User: How does this minibinder sit on its target, a glycosyltransferase from Hirschia?

Target: MQSTLLIFAKPPRMGLAKTRLATAIGPTHAQRINRYCHSQTMQAARSSRWKSYLCIAPDKDIHAPTGNLWPSNFVRQAQGKGDLGQRLSLAFRSAPKGPVIVIGTDAPDICKSDIHFAFNSLKKHDAVFGPADDGGFWLFGASTQLRRQALHFNPVRWSSQYALDDMRQTLPNGTQTKLLHSLIDIDDLDSLKKWSANSKQ

Starting design: GPTEEEKAEARRKAQAVFDYYAATATEKELAWFYVFHSLAKIAIGEAKSPQELDDAVANLRRQIEDYIKAHQ

This is the structural model for those sequences.
Amino acid sequence: MQSTLLIFAKPPRMGLAKTRLATAIGPTHAQRINRYCHSQTMQAARSSRWKSYLCIAPDKDIHAPTGNLWPSNFVRQAQGKGDLGQRLSLAFRSAPKGPVIVIGTDAPDICKSDIHFAFNSLKKHDAVFGPADDGGFWLFGASTQLRRQALHFNPVRWSSQYALDDMRQTLPNGTQTKLLHSLIDIDDLDSLKKWSANSKQ
Amino acid sequence: GPTEEEKAEARRKAQAVFDYYAATATEKELAWFYVFHSLAKIAIGEAKSPQELDDAVANLRRQIEDYIKAHQ
């Protein structure tokens, strides 16, 4: 079965992403940080062990130029409409048969071995989460077996400290879940400070 | 490019620079020192040569010292 990695992303344009960070430190520094987060994510996502897709929002930006920041060999597709749960549900329903993992672009400490370990954990677990320091998640994955059920990611308090816990509660009873180590999503000055203070490897 | 050990050493040097100045920093200075330190960590991760690692650490020190001087 093919392992599928889905990268949920917006084009890394100045003024579109990390707006809270840009308010605090200016748009130029925020854009450099945003491009770094994307670059690290794409580097981690490159592998012959899985097929990587870019799931892009808004749908109109599916062909946005990124100056090679996004690998040309990652197939692009639209996230579709609705809230994040609806877009994730569509993505997991329509992905190729096999285990599927989704990641965002905000946790720059993500590495290839994290993703590899996450796919390996889906051989023995139904689901895998990478928890974010803010109560969200930087990674979610579902085994082939779990994907046979209709996954409805509702209700979830998106953009809140409860997002991971709510997401876990949407899964069928008895779902065996693996938790990975925590990473920091960089979204604002406070999370940037936490990331700056963190000693990674 | 640089090895992971070379990057780890550069990160230790950047942390030492940050810690030295943070020890006597005001709250306003600390906020900006975190920004400068984050930019150094980014430059270290992106470095394509040992010289770029050295430059990242040197730039961190310079940015901190310039900020202090401009706001004294």
């Amino acid at each position: 079965m093919q392992s599928t990695l889905l990268i949920f992303a917006k084009p890394p344009r100045m003024g579109l992403a990390k707006t809270r960070l840009a308010t605090a430190i200016g748009p130029t520094h925020a854009q450099r940080i945003n491009r770094y987060c994307h670059s690290q994510t794409m580097q981690a996502a490159r592998s012959s062990r899985w097929k990587s897709y870019l799931c892009i929002a808004p749908d109109k930006d599916i062909h946005a130029p990124t100056g090679n920041l996004w690998p040309s060999n990652f197939v692009r597709q639209a996230q579709g409409k609705g809230d994040l749960g609806q877009r994730l549900s569509l993505a997991f329903r329509s992905a190729p048969k096999g285990p599927v993992i989704v990641i965002g672009t905000d946790a720059p400490d993500i590495c290839k071995s994290d993703i590899h370990f996450a796919f390996n954990s889906l051989k023995k677990h139904d689901a895998v989460f990478g928890p974010a320091d803010d109560g969200g998640f930087w990674l979610f994955g579902a085994s082939t077996q779990l994907r046979r059920q209709a996954l409805h990611f509702n209700p979830v308090r998106w953009s809140s400290q409860y997002a991971l816990d709510d997401m876990r509660q949407t899964l069928p009873n008895g779902t065996q879940t693996k938790l990975l180590h925590s990473l920091i999503d960089i979204d604002d000055l406070d999370s940037l400070k936490k990331w700056s203070a963190n000693s990674k490897q | 490019g640089p090895t992971e050990e070379e990057k780890a050493e550069a990160r230790r040097k950047a942390q030492a620079v940050f810690d030295y100045y943070a020890a006597t920093a005001t709250e306003k200075e600390l906020a900006w020192f975190y920004v400068f330190h984050s930019l150094a960590k980014i430059a270290i991760g992106e470095a394509k040569s040992p010289q770029e690692l050295d430059d990242a650490v040197a730039n961190l020190r310079r940015q901190i010292e310039d900020y202090i001087k401009a706001h004294q």

Expert: The structures and binding effects here are all computed, not measured. The binder's second helix lies against two stretches of the target. Binder Trp32, Val35, Leu39, Ile42 and Glu46 meet the stretch from Ile25 to Tyr36, while binder Tyr34, His37, Ser38, Lys41 and again Ile42 meet the one from Leu192 to Asn198.

User: The first step is Tyr34Phe. Binder Tyr34 rests on target Lys193, and its backbone hydrogen-bonds to Ser196. Is binding increased, decreased or unchanged?

Expert: Decreased, the predictions say. Phe34 still meets Lys193, but the backbone bond and the salt bridge from binder Glu46 to target Arg32 disappear. Removing the hydroxyl may shift the helix.

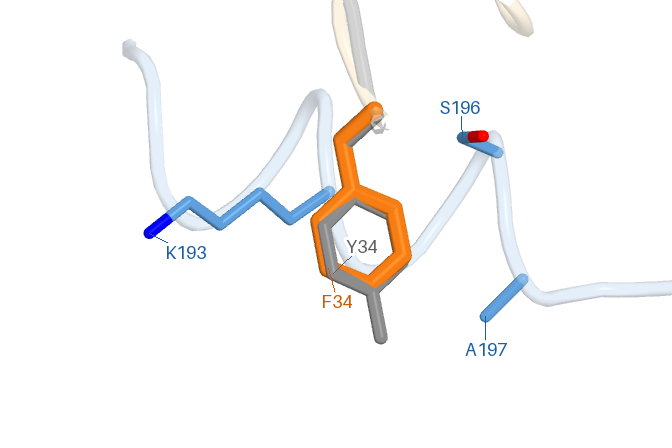
Tyr34Phe beside target Lys193 and Ser196, with the old side chain gray, the new one orange and target residues blue. Dashes in these pictures mark polar contacts in a single prediction; the text follows the consensus of the predictions, so the two can differ.

User: Binder Lys41 lies on target Trp195 and Ser196 and hydrogen-bonds to the backbone of Trp195 and Asn198. Is Lys41Glu better, worse or the same?

Expert: Worse, as modelled. Glu41 only grazes target Lys200, and the Glu46 salt bridge goes. A carboxylate cannot donate hydrogen bonds to backbone carbonyls, which probably matters here.

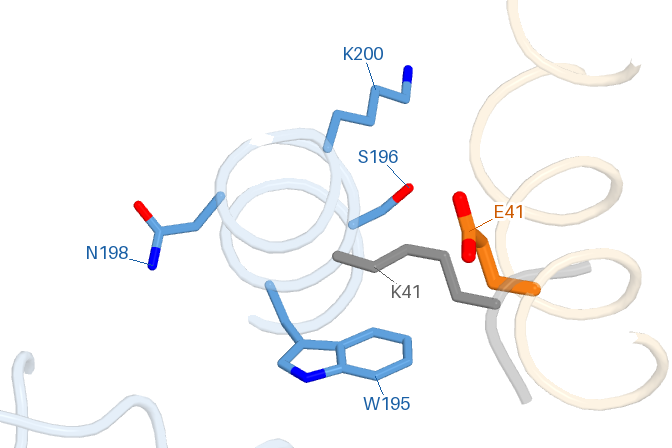
Lys41Glu near target Trp195, Asn198 and Lys200.

User: Lys41Leu replaces that same backbone-bonding lysine. True or false: it binds less tightly than the current lead.

Expert: True, by prediction. Leu41 contacts target Trp195, Ser196 and Ser199 but makes no hydrogen bonds, and binder His37 loses its bond to Ser196. Packing apparently cannot replace the amine.

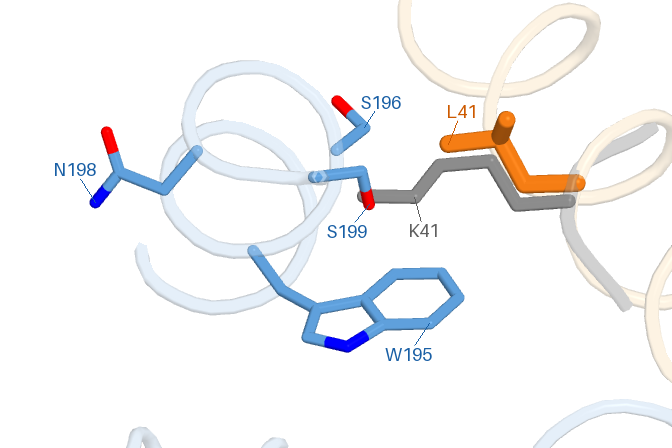
Lys41Leu near target Trp195, Ser196 and Ser199.

User: Binder His37 hydrogen-bonds to target Ser196, and Leu39 leans on target His29. With His37Ser and Leu39Gln together, gain, loss or no real change?

Expert: A large predicted loss, with no reliable placement on the target. Serine may be too short and glutamine too polar, but their effects cannot be separated.

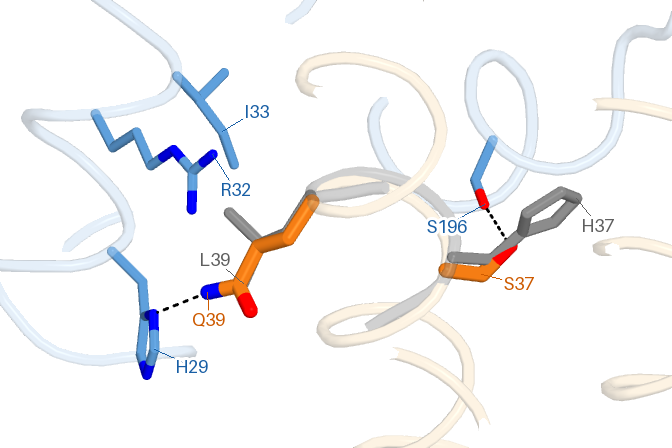
His37Ser and Leu39Gln with target Ser196 and His29.

User: Binder Ile42 nestles among target Ile33, Tyr36 and Trp195, while Glu46 pairs with Arg32 and touches Tyr36. Which binds more tightly, Ile42Leu with Glu46Gln or the current lead?

Expert: The current lead, by a wide computed margin. The variant's position is uncertain. Reshaping a hydrophobic contact, neutralizing a salt bridge, or both could be responsible.

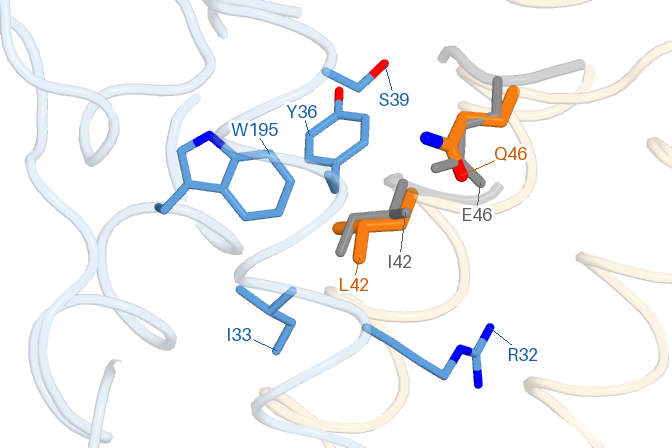
Ile42Leu and Glu46Gln with target Arg32, Ile33, Tyr36 and Trp195.

User: Binder Ala31 just brushes target Lys193. How would you classify the effect of Ala31Ser on binding?

Expert: Increased, in the predictions. Ser31 hydrogen-bonds to Lys193, likely because it offers the amine a partner while adding little bulk. This becomes the current lead.

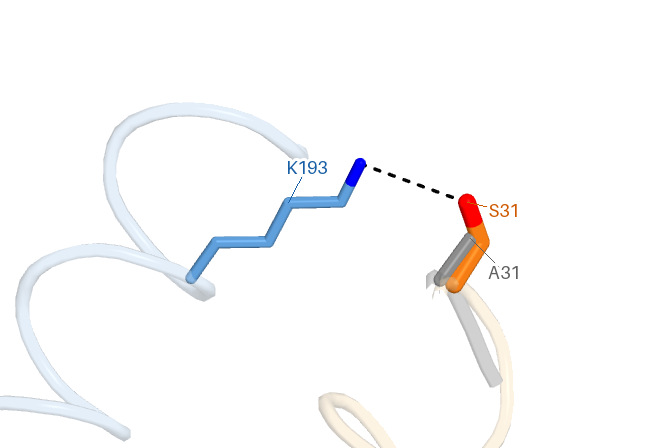
Ala31Ser beside target Lys193.

User: Binder Trp32 covers target Ile25 and His29. Is Trp32Val better, worse or the same?

Expert: Worse, as computed. Val32 keeps no lasting contact with the target, presumably being too short to span the surface that the indole covers.

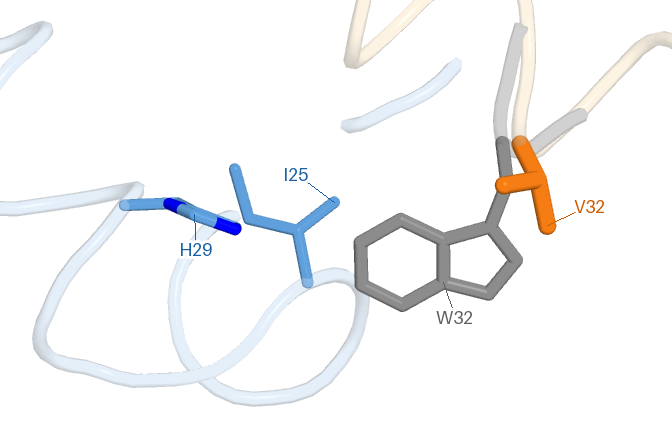
Trp32Val beside target Ile25 and His29.

User: Ile42Phe changes the residue between target Ile33, Tyr36 and Trp195. True or false: it binds less tightly than the current lead.

Expert: True, and the predicted drop is large. No dependable bound arrangement emerges. The pocket may fit isoleucine's branched shape too closely to admit a ring.

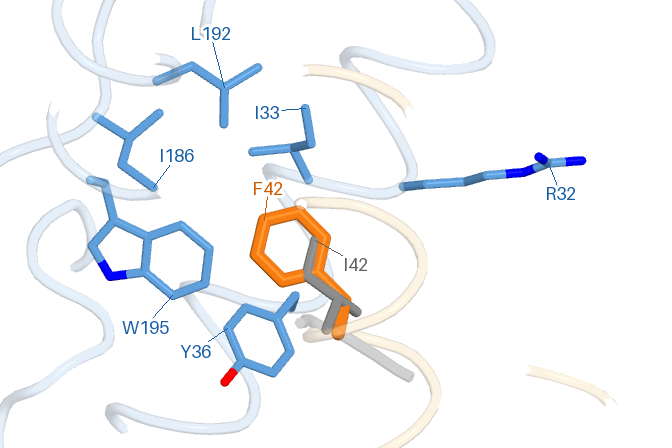
Ile42Phe among target Ile33, Tyr36 and Trp195.

User: In the current lead, Lys41 bonds to the target backbone at Trp195, Ser196 and Asn198 and also touches Gln201. Say we make Lys41His: gain, loss or no real change?

Expert: A large modelled loss, leaving the binder's placement unclear. Histidine is shorter and mostly neutral. Together with the glutamate and leucine results, this suggests the site needs a long, positively charged donor.

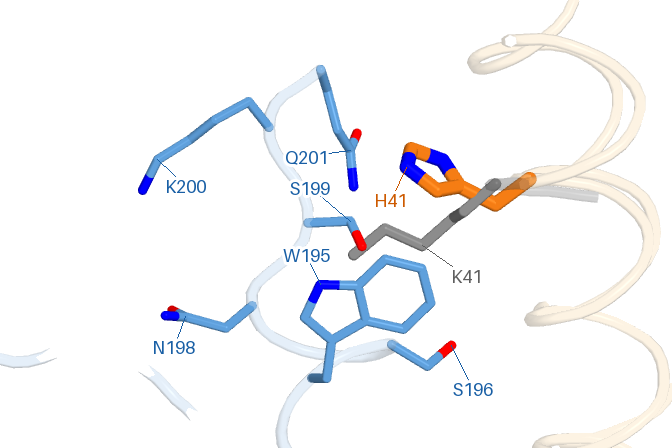
Lys41His near target Trp195, Ser196, Asn198 and Gln201.

User: Binder Ser31 holds its hydrogen bond to target Lys193. Which binds more tightly, Ser31Tyr or the current lead?

Expert: The current lead is expected to. Tyr31 bonds to the backbone of target Ala24 and rests on Leu189, but gives up Lys193. The new contacts seemingly do not repay that loss or the added bulk.

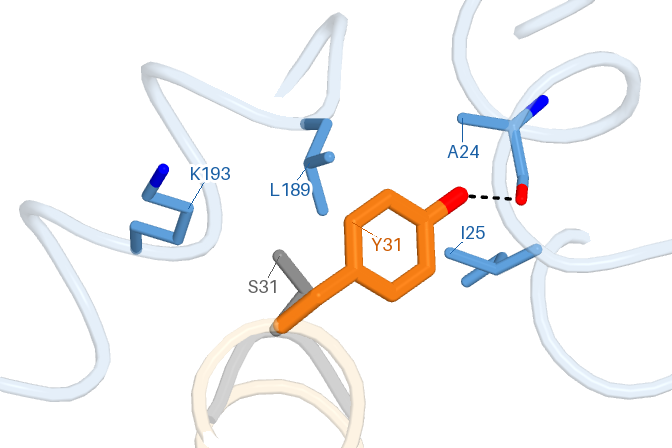
Ser31Tyr with target Ala24, Leu189 and Lys193.

User: Gln15, on the binder's first helix, has no consistent target contact. With Gln15Arg, is binding increased, decreased or unchanged?

Expert: Greatly increased, by prediction. Arg15 lies against target Ala197 and hydrogen-bonds to its backbone, although Lys41 loses its bond to Ser196. Ala197 ends a helix, where exposed carbonyls plausibly welcome a long cationic side chain. The swap joins the current lead.

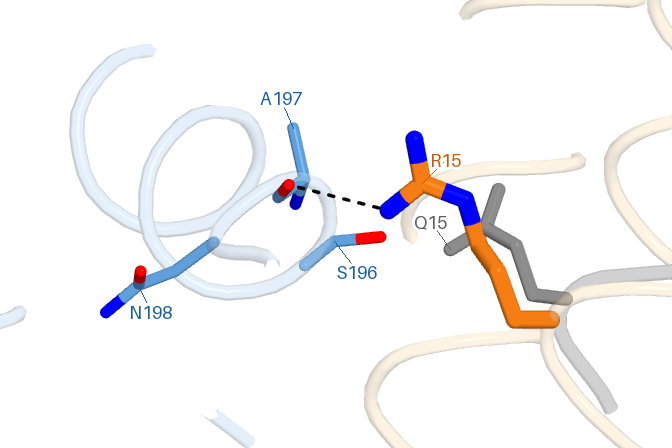
Gln15Arg near target Ser196, Ala197 and Asn198.

User: Binder Gly45 skims target Tyr36, and Asn59, on the third helix, has no regular contact. Is Gly45Leu with Asn59Glu better, worse or the same?

Expert: Worse, as modelled. Leu45 presses on Tyr36, Glu59 stays unengaged, and the Glu46 salt bridge is lost. Leucine may crowd its neighbor, though Asn59Glu could contribute.

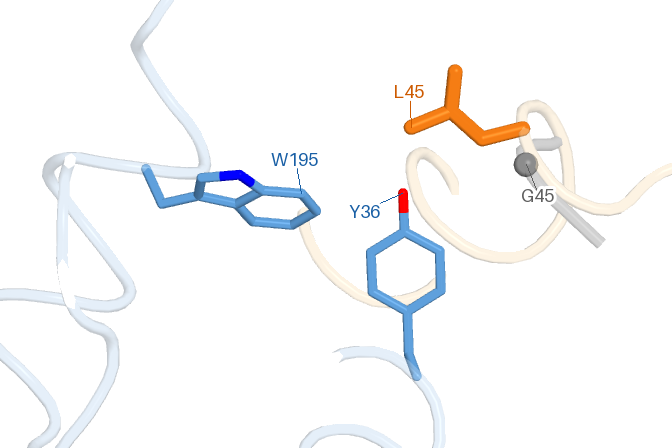
Gly45Leu beside target Tyr36 and Trp195.

User: Ser31Ile and Gly45Asp replace the partner of target Lys193 and the glycine near Tyr36. True or false: this binds less tightly than the current lead.

Expert: True, and much less tightly in the predictions. Ile31 trades the Lys193 bond for contact with target Leu189. Asp45 meets Tyr36 and hydrogen-bonds to it and to target Gln40. The lost bond or a partly buried charge might outweigh these additions; neither swap is isolated.

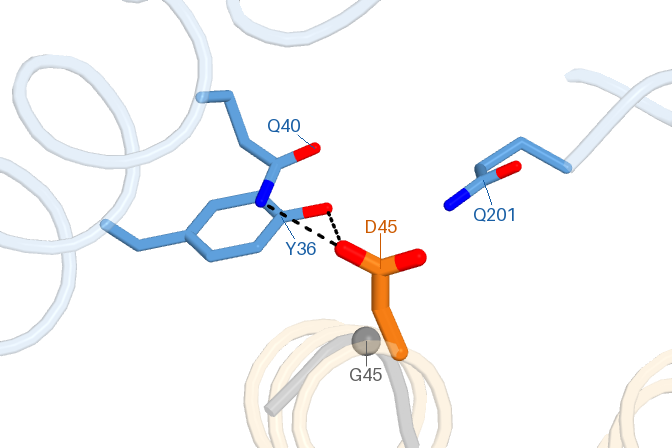
Gly45Asp beside target Tyr36 and Gln40.

User: Say we combine Gly45Ala, at that faint Tyr36 contact, with Gln63Leu, where the binder's third helix has no stable target contact. Gain, loss or no real change?

Expert: A predicted gain. Ala45 sits against Tyr36, while Leu63 remains out of contact. A methyl group may fill a small gap and steady the helix, but the credit belongs to the pair. Both are carried forward.

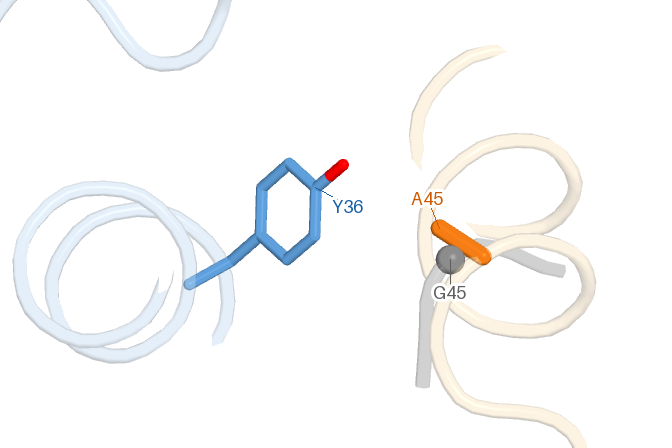
Gly45Ala beside target Tyr36.

User: Binder Leu39 rests on target His29. Which binds more tightly, Leu39Phe or the current lead?

Expert: Neither; they look about equivalent as computed. Phe39 reaches target Arg32 and Ile33 as well as His29. The backbones of binder Tyr34 and Ser38 gain bonds to Ser196, and Tyr34 meets Ala197, but Ser31 releases Lys193. These changes may cancel, and Leu39 stays.

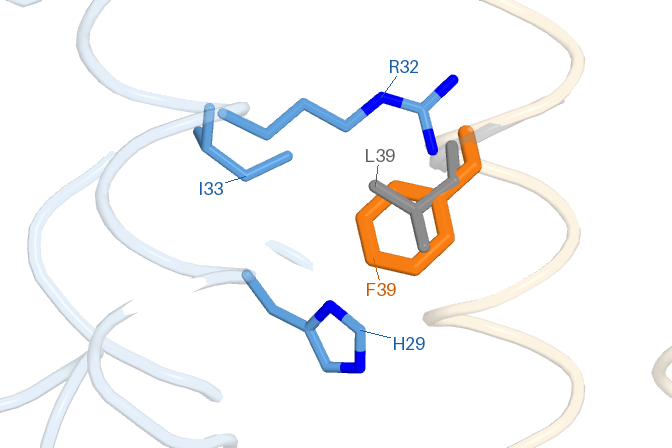
Leu39Phe with target His29, Arg32 and Ile33.

User: Binder Val17 and Lys28 both lack persistent target contacts. With Val17Ile and Lys28Glu, is binding increased, decreased or unchanged?

Expert: Decreased, according to the predictions. Glu28 forms a salt bridge with target Lys193, and Ile17 stays clear of the target. The contacts do not explain the decline, and either swap could be behind it.

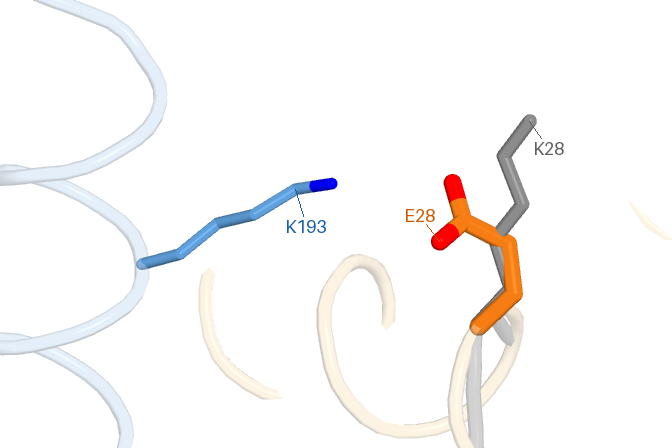
Lys28Glu near target Lys193, with the old binder overlaid on the new pose.

User: Which design is best overall?

Expert: The one carrying Gln15Arg, Ala31Ser, Gly45Ala and Gln63Leu. It is predicted to bind far better than the starting design, and its interface is modelled with confidence.

Final design: GPTEEEKAEARRKARAVFDYYAATATEKELSWFYVFHSLAKIAIAEAKSPQELDDAVANLRRLIEDYIKAHQ

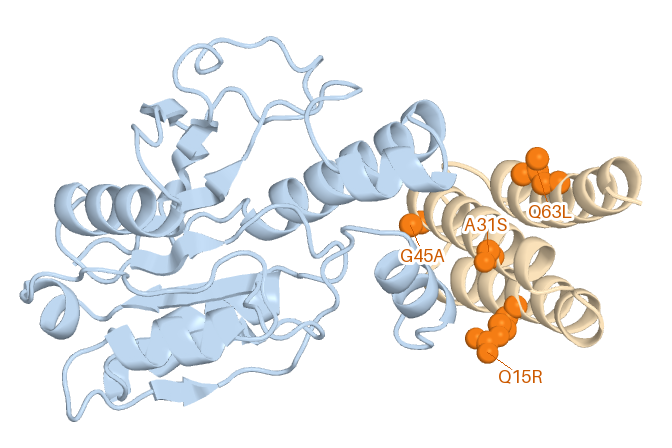
The final complex, with the target pale blue, the binder pale orange and side chains that differ from the start as orange spheres.

User: What does this target want from a binder?

Expert: The predictions favor a helix with well-fitted hydrophobic side chains: large Trp32 over target Ile25 and His29, leucine or phenylalanine at 39, and branched Ile42 among target Ile33, Tyr36 and Trp195. They also favor long, positive donors, Lys41 and Arg15, for the target backbone from Trp195 to Asn198, along with Tyr34 and a small hydroxyl at 31 beside target Lys193.

Evidence is weaker for binder His37 at target Ser196, Glu46 at target Arg32 and Ala45 at target Tyr36, since those positions change only in paired swaps. Binder Val35 and Ser38 also pack at the interface but are untested.

The predictions argue against shrinking Trp32, putting a ring at 42, replacing Lys41 or adding bulk at 31, and more tentatively against leucine or aspartate at 45. A new contact alone is no assurance of tighter predicted binding, especially when it displaces an existing one.